# Side-chain substitutions in a minibinder against a Lachnospiraceae Hpt domain

The binder covers a mostly helical surface on an Hpt domain-containing protein from Lachnospiraceae, where a hydrophobic patch lies among polar and charged side chains. All structures and binding effects described here are computed by a model, not measured.

Target sequence: MTVQELYAAIGDYEEAKKRLMSDKLIAKFVVKFPADPSYGQLMEAWEKEDSDGIFRAAHTLKGVSANLALTSLFEPVDQITEAYRSGQEERRAEVDLSALIQEIQMKYQDTVGAIREFEKTL

Starting design, a 91-residue minibinder: GEEEEESEREMRRALRRARRLVRRILRLLAENEDPDESFRREVSRILDELRRPMDAVIRFLRANGEEENEELDEIASLMRLISIILSDSSQ

Backbone model:
Amino acid sequence: MTVQELYAAIGDYEEAKKRLMSDKLIAKFVVKFPADPSYGQLMEAWEKEDSDGIFRAAHTLKGVSANLALTSLFEPVDQITEAYRSGQEERRAEVDLSALIQEIQMKYQDTVGAIREFEKTL
Amino acid sequence: GEEEEESEREMRRALRRARRLVRRILRLLAENEDPDESFRREVSRILDELRRPMDAVIRFLRANGEEENEELDEIASLMRLISIILSDSSQ
Repeated sequence: MTVQELYAAIGDYEEAKKRLMSDKLIAKFVVKFPADPSYGQLMEAWEKEDSDGIFRAAHTLKGVSANLALTSLFEPVDQITEAYRSGQEERRAEVDLSALIQEIQMKYQDTVGAIREFEKTL
Repeated sequence: GEEEEESEREMRRALRRARRLVRRILRLLAENEDPDESFRREVSRILDELRRPMDAVIRFLRANGEEENEELDEIASLMRLISIILSDSSQ
């Protein structure tokens, strides 16, 4: 499986190439995505109803997703980040946050699964 | 004012410094197929050098009531991924 084939499933290959310069570097970085703790931190903060923790973890996960051009995951993560940004309490009430978290969980599982299958072919 | 302009110039210099340091790490990672201990120490040293300019940008943003900066966030996220790469190689 090539980097281009991986990214057809999970993201934007041209953006990844632009940010990370080469397929070799993209592969080095993307295979480490499952080891980034921010998803677990987001899930923990969600369970604890820790609004500041949700924002910090989501903002971190958003940045990692953007740097790796994981656009499938980036989109719902960006939405939860904005919902928990300071001063957005009214917007939070208008968003189905549980549905958004479930989407993040599904997209995260799909993204990590694809990355792990890719890693087996290296 | 002049003080505000100098503070913004300092922040931009700090961002340029941080960007150069991250690019240096990316070049090292691209050129090294089998990282050894010496390689890991060099990348760790550059990561340590990133602390000062990153802190300077953060202080500027706080002093000016700004919540975020896209370039700062990009660099911070890359530093996290680089740290993960280094820690896995240490096994």

Binder helix 1 lies against target M21, L25 and F29, while helix 3 runs from target H59 past V64 and F29 to K32. Binder loops reach target K24 and R85. Each variant makes substitutions in the baseline, the best binder so far, and is compared with it.

## Helix 1 and the patch around target F29

The variant A30Q, E33S, L78G is expected to hurt binding severely. Binder position 30 loses its backbone hydrogen bond to target K24, and S33 cannot replace the salt bridge to that lysine. G78 gives up packing against target N67, and glycine may also destabilize helix 3. The separate costs are unresolved.

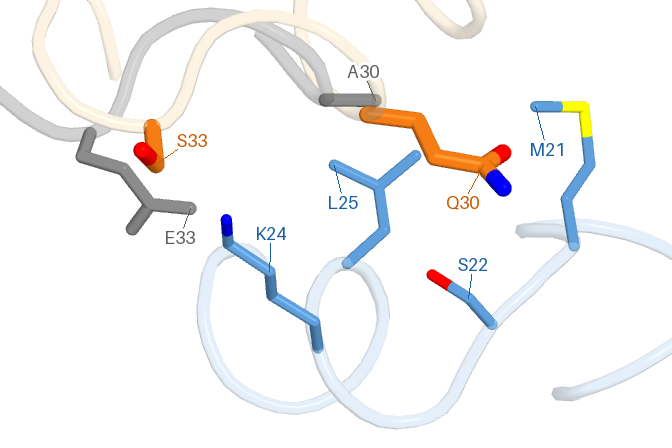
A30Q and E33S beside target M21, K24 and L25, with old side chains gray, new ones orange and target residues blue. In every panel, a dashed line is a polar contact in that particular model; the text counts only contacts that most of the models share.

Together, E74D, I82V and I84V are expected to hurt. The shorter D74 and V82 retain their partners, but V84 keeps target K32 while losing A35 and D36. Binder A30 also loses its hydrogen bond to target K24. Thinner packing along helix 3 is a plausible cause.

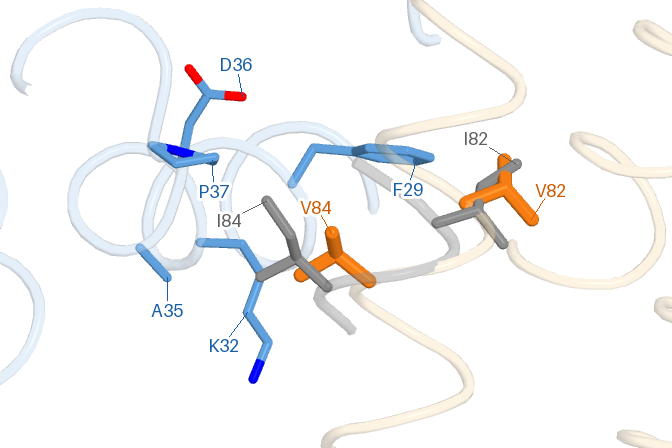
I84V and I82V near target F29, K32, A35 and D36.

With N32M and E33S, predicted binding is essentially unchanged, and the baseline stays. The salt bridge to target K24 disappears, while M32 gains a backbone hydrogen bond to target K28. Either this bridge contributes little or the new bond offsets it.

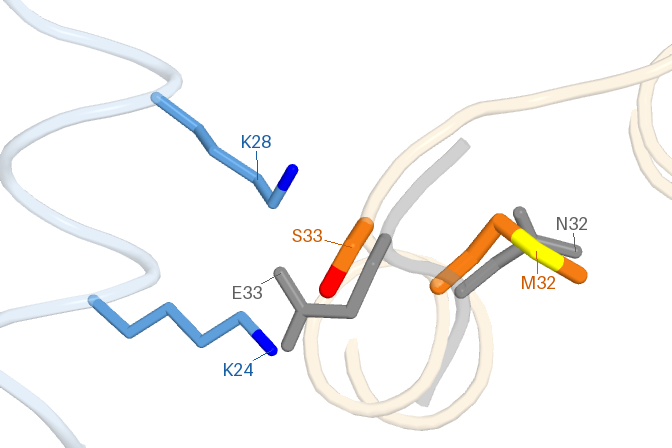
E33S and N32M with target K24 and K28.

Pairing L78V with L81I is expected to hurt greatly. V78 still meets target N67, and I81 keeps target F29 and L68 but loses V64. Both new side chains branch close to the backbone, which may suit this helix and its packing less well than leucine does.

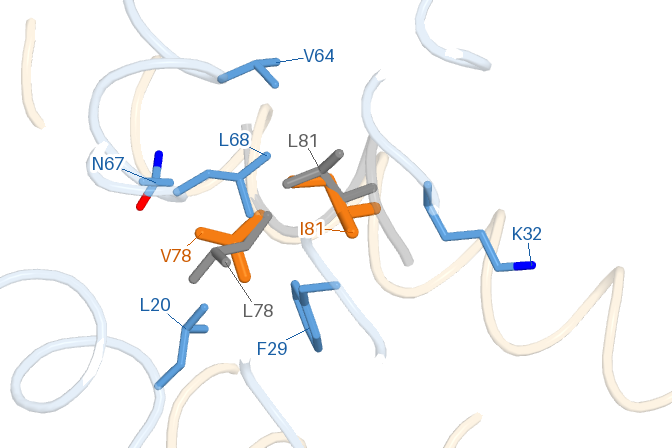
L81I and L78V among target F29, V64, N67 and L68.

L26I with L81I is likewise expected to hurt greatly. I26 retains target M21 but leaves F29, and I81 again misses target V64. The recurrence makes L81I a suspect, although neither variant isolates it.

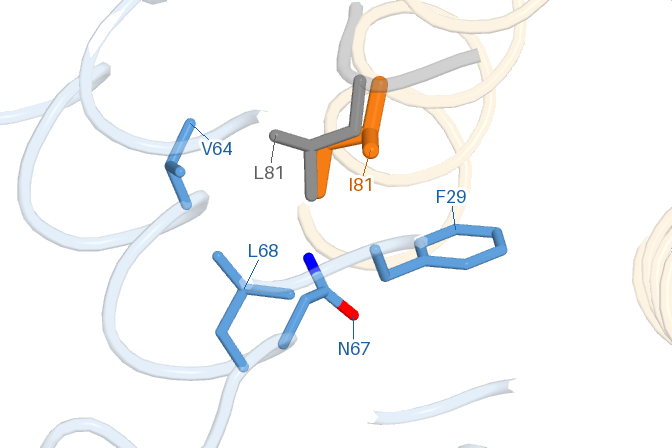
L81I facing target F29, V64, N67 and L68.

The combination L78I, R80S and L81K is expected to hurt severely. The binder cannot be placed reliably, so its new contacts are unknown. The substitutions remove the arginine that pairs with target D36 and put a charge where leucine meets target F29, V64 and L68.

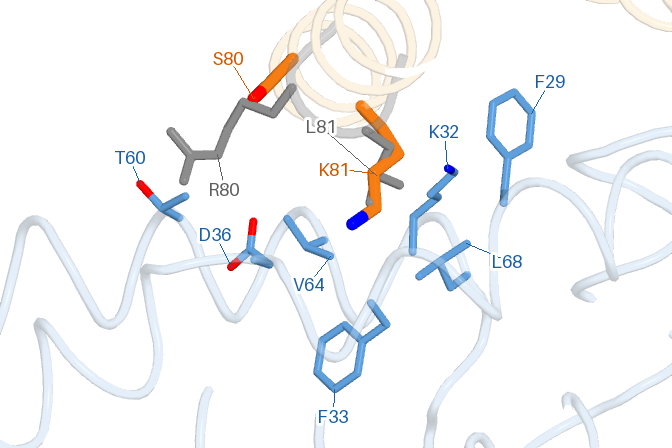
L81K and R80S with target F29, D36, T60, V64 and L68.

A30F and I85A are jointly expected to hurt. F30 rests against target S22 and L25 but lacks the backbone hydrogen bond to K24, while the small A85 keeps target F29 and loses K32. The added ring apparently does not repay these losses.

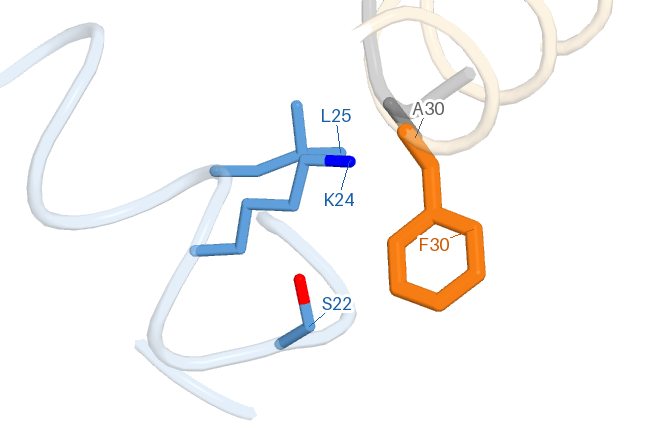
A30F next to target S22, K24 and L25.

## The surface around target G63 and R19

Little change in binding is expected from S77T with I85V, and neither is carried forward here. T77 adds target N67 to its contacts with G63 and V64, whereas V85 keeps target F29 but no longer reaches K32. Gains and losses may cancel.

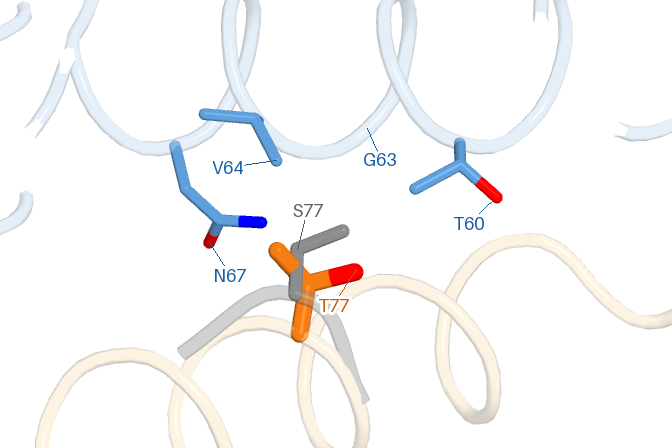
S77T amid target T60, G63, V64 and N67.

Introducing E74R and R80F is expected to hurt substantially. R74 turns an attraction to target R19 into a meeting of positive charges. F80 touches target P37 in place of the salt bridge to D36 and packing on T60. Poorer charge matching is a likely explanation.

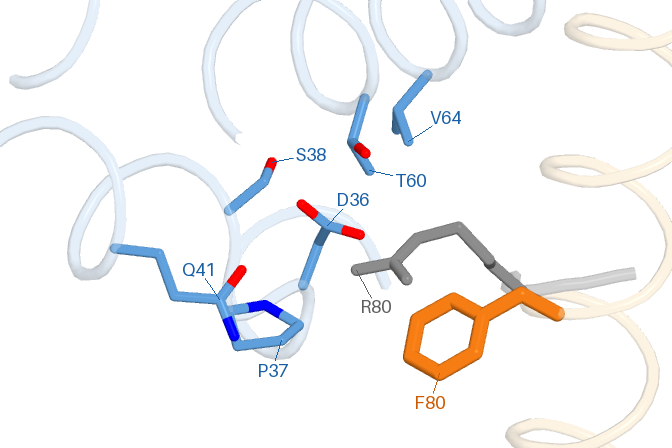
R80F near target D36, P37 and T60.

L26F with E74G leaves predicted binding about level, so the baseline is unchanged. F26 adds target L20 and L25 to its contacts with M21 and F29. G74 loses the salt bridge to target R19 but keeps the backbone hydrogen bond to N67. Broader hydrophobic contact may compensate, or the bridge may be dispensable.

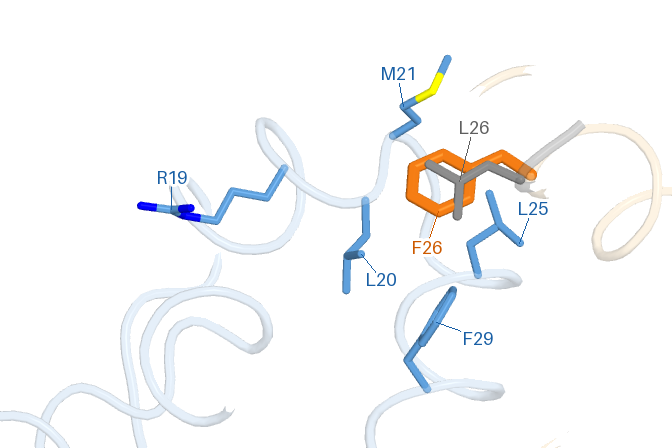
L26F against target L20, M21, L25 and F29.

## Helix 3 and the loop facing target H59

The variant E68R, E74W, S77H is expected to hurt. R68 has no lasting contact, whereas the glutamate bonds to target H59 and R85. W74 forfeits the salt bridge to target R19, and H77 trades target V64 for T60. Losing both acidic groups beside basic target residues may account for the decline.

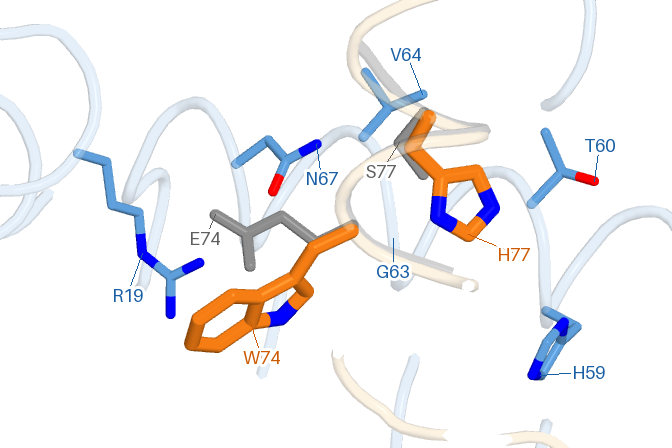
S77H and E74W with target R19, T60, G63, V64 and N67.

E68A, E70D and I85V together are expected to help, and this variant becomes the baseline. A68 gives up the glutamate's polar bonds and instead lies against target F55 and H59. Where E70 has no stable partner, D70 hydrogen-bonds to target H59 and forms salt bridges with K62 and R85. V85 exchanges target K32 for K28 while keeping F29. Because I85V also appears in a neutral variant, the gain more plausibly comes from dividing the work between a nonpolar position 68 and an acidic position 70.

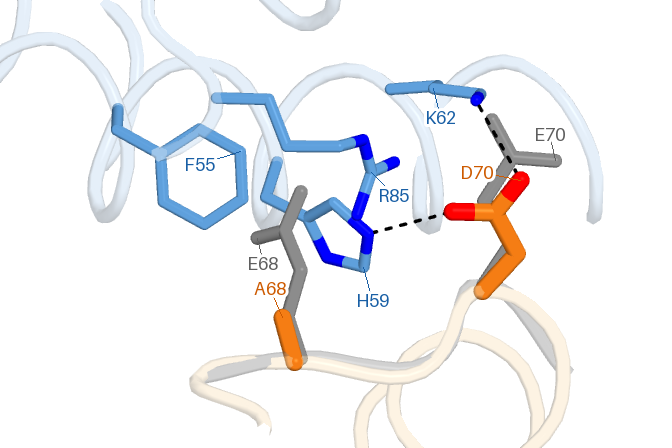
E68A and E70D beside target F55, H59, K62 and R85, with the old binder superimposed on the new pose.

No appreciable effect is expected from L29F with L81E, and the pair is not retained. The new phenylalanine keeps target L25 but moves from target F29 to K28. Binder L81, which in this baseline meets only target L68, gives way to a glutamate lying against target F29. The contacts do not explain why a charge is tolerated here.

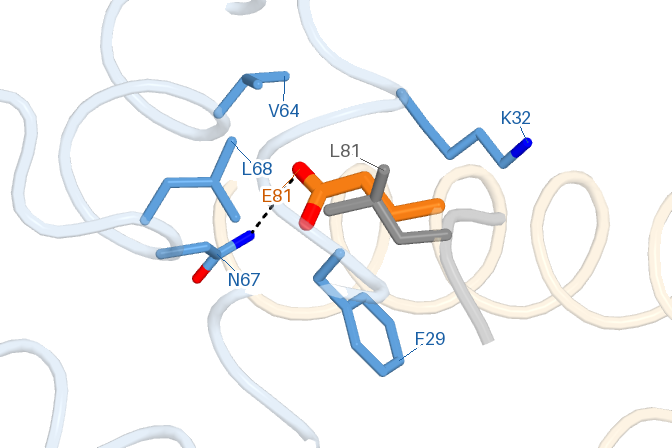
L81E among target F29, K32, V64 and L68.

Combining D73Q with S77T is expected to help, and both join the baseline. The longer Q73 still lies against target H59 but moves its hydrogen bond to T60, which it also packs against. T77 keeps the hydrogen bond that serine now makes to target N67 and adds packing with T60 and V64, plausibly through its extra methyl group. S77T appears earlier in a neutral variant, so any benefit from it may depend on its neighbors.

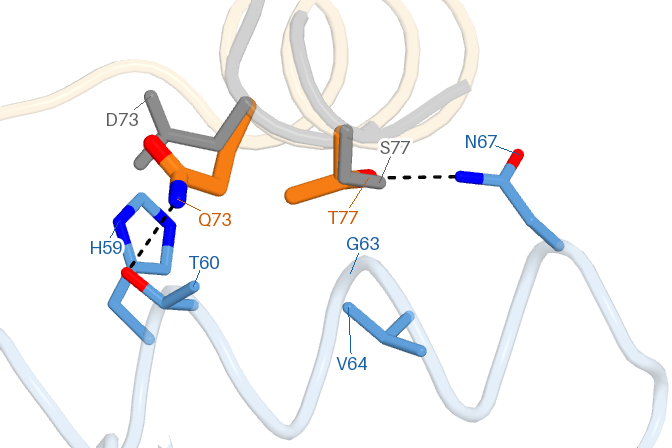
S77T and D73Q facing target H59, T60, V64 and N67.

On this baseline, E67D with I82W is expected to hurt badly. The shorter D67 loses both the packing against target F55 and the hydrogen bond to the backbone of target S86. W82 meets target F29 just as isoleucine does, gaining no partner for its bulk. Lost reach and crowding are both possible causes.

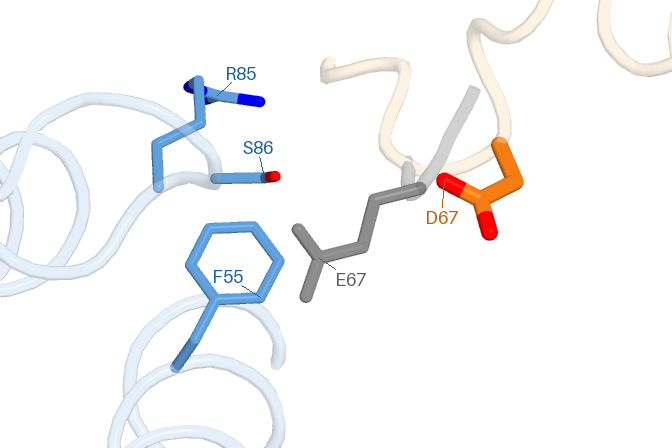
E67D near target F55, R85 and S86.

The substitutions E67Q, D70K and R80L are expected to hurt severely. K70 loses the aspartate's bonds to target H59, K62 and R85, consistent with repulsion from a basic patch. Q67 leaves target F55 and only grazes S86, and binder Q73 separates from target T60. Position 80 makes little contact before or after.

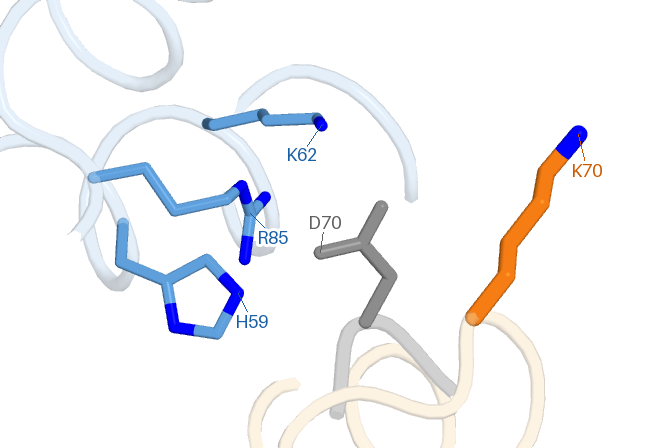
D70K with target H59, K62 and R85.

L26Y paired with L81M is expected to hurt. Y26 keeps target M21 but exchanges F29 for R19, while M81 adds target N67 to F29 and L68. Binder R27, L29 and E33 also lose contacts, suggesting that helix 1 sits less well.

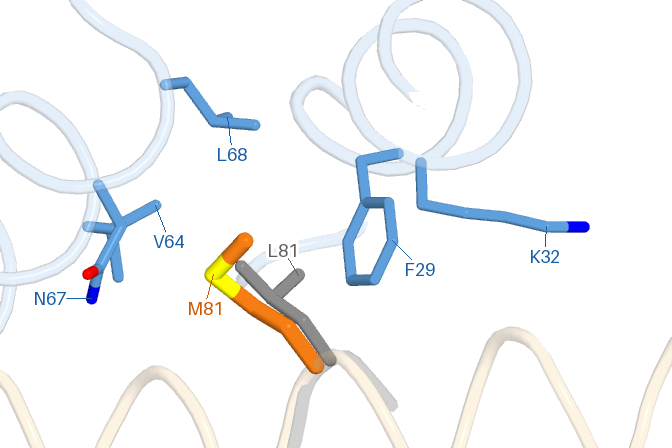
L81M beside target F29, V64, N67 and L68.

## The interface as a whole

The best design carries E68A, E70D, D73Q, S77T and I85V, which together are expected to help binding greatly relative to the start. Its interface is predicted with confidence.

Final sequence: GEEEEESEREMRRALRRARRLVRRILRLLAENEDPDESFRREVSRILDELRRPMDAVIRFLRANGEEANDELQEIATLMRLISIVLSDSSQ

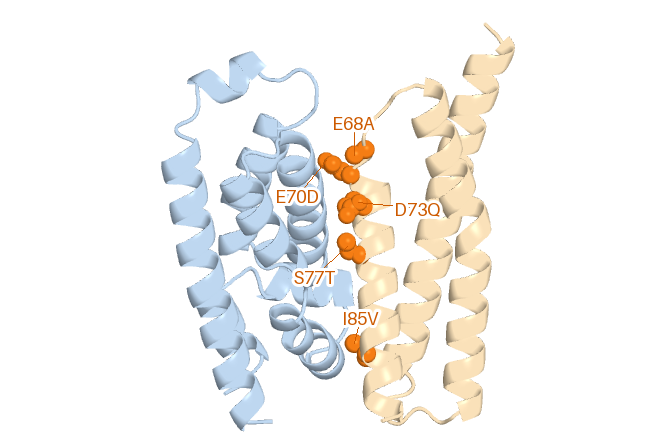
The final complex, with the target pale blue, the binder pale orange and side chains that differ from the start as orange spheres.

Because every variant combines substitutions, preferences at single positions are inferences. At the target's H59, K62 and R85 patch, the predictions favor aspartate at binder position 70, with a small A68 and a long E67 against target F55. Along helix 3, they favor side chains that both pack and hydrogen-bond: Q73 at target T60, and T77 at target V64 and N67.

Around target F29, the favored design uses medium-sized aliphatic residues at binder positions 26, 29, 81, 82 and 85, flanked by L78 and I84. Phenylalanine at 26 or 29 and glutamate at 81 are nonetheless tolerated in the combinations tried. Binder E33, E74 and D88 pair with target K24, R19 and K32, although the first two bridges are each absent from a neutral variant.

The predictions disfavor variants with positive charge at binder positions 68, 70 or 74, isoleucine or lysine at 81, replacement of L78, shorter side chains at 67 or 84, or added bulk at 30 or 82.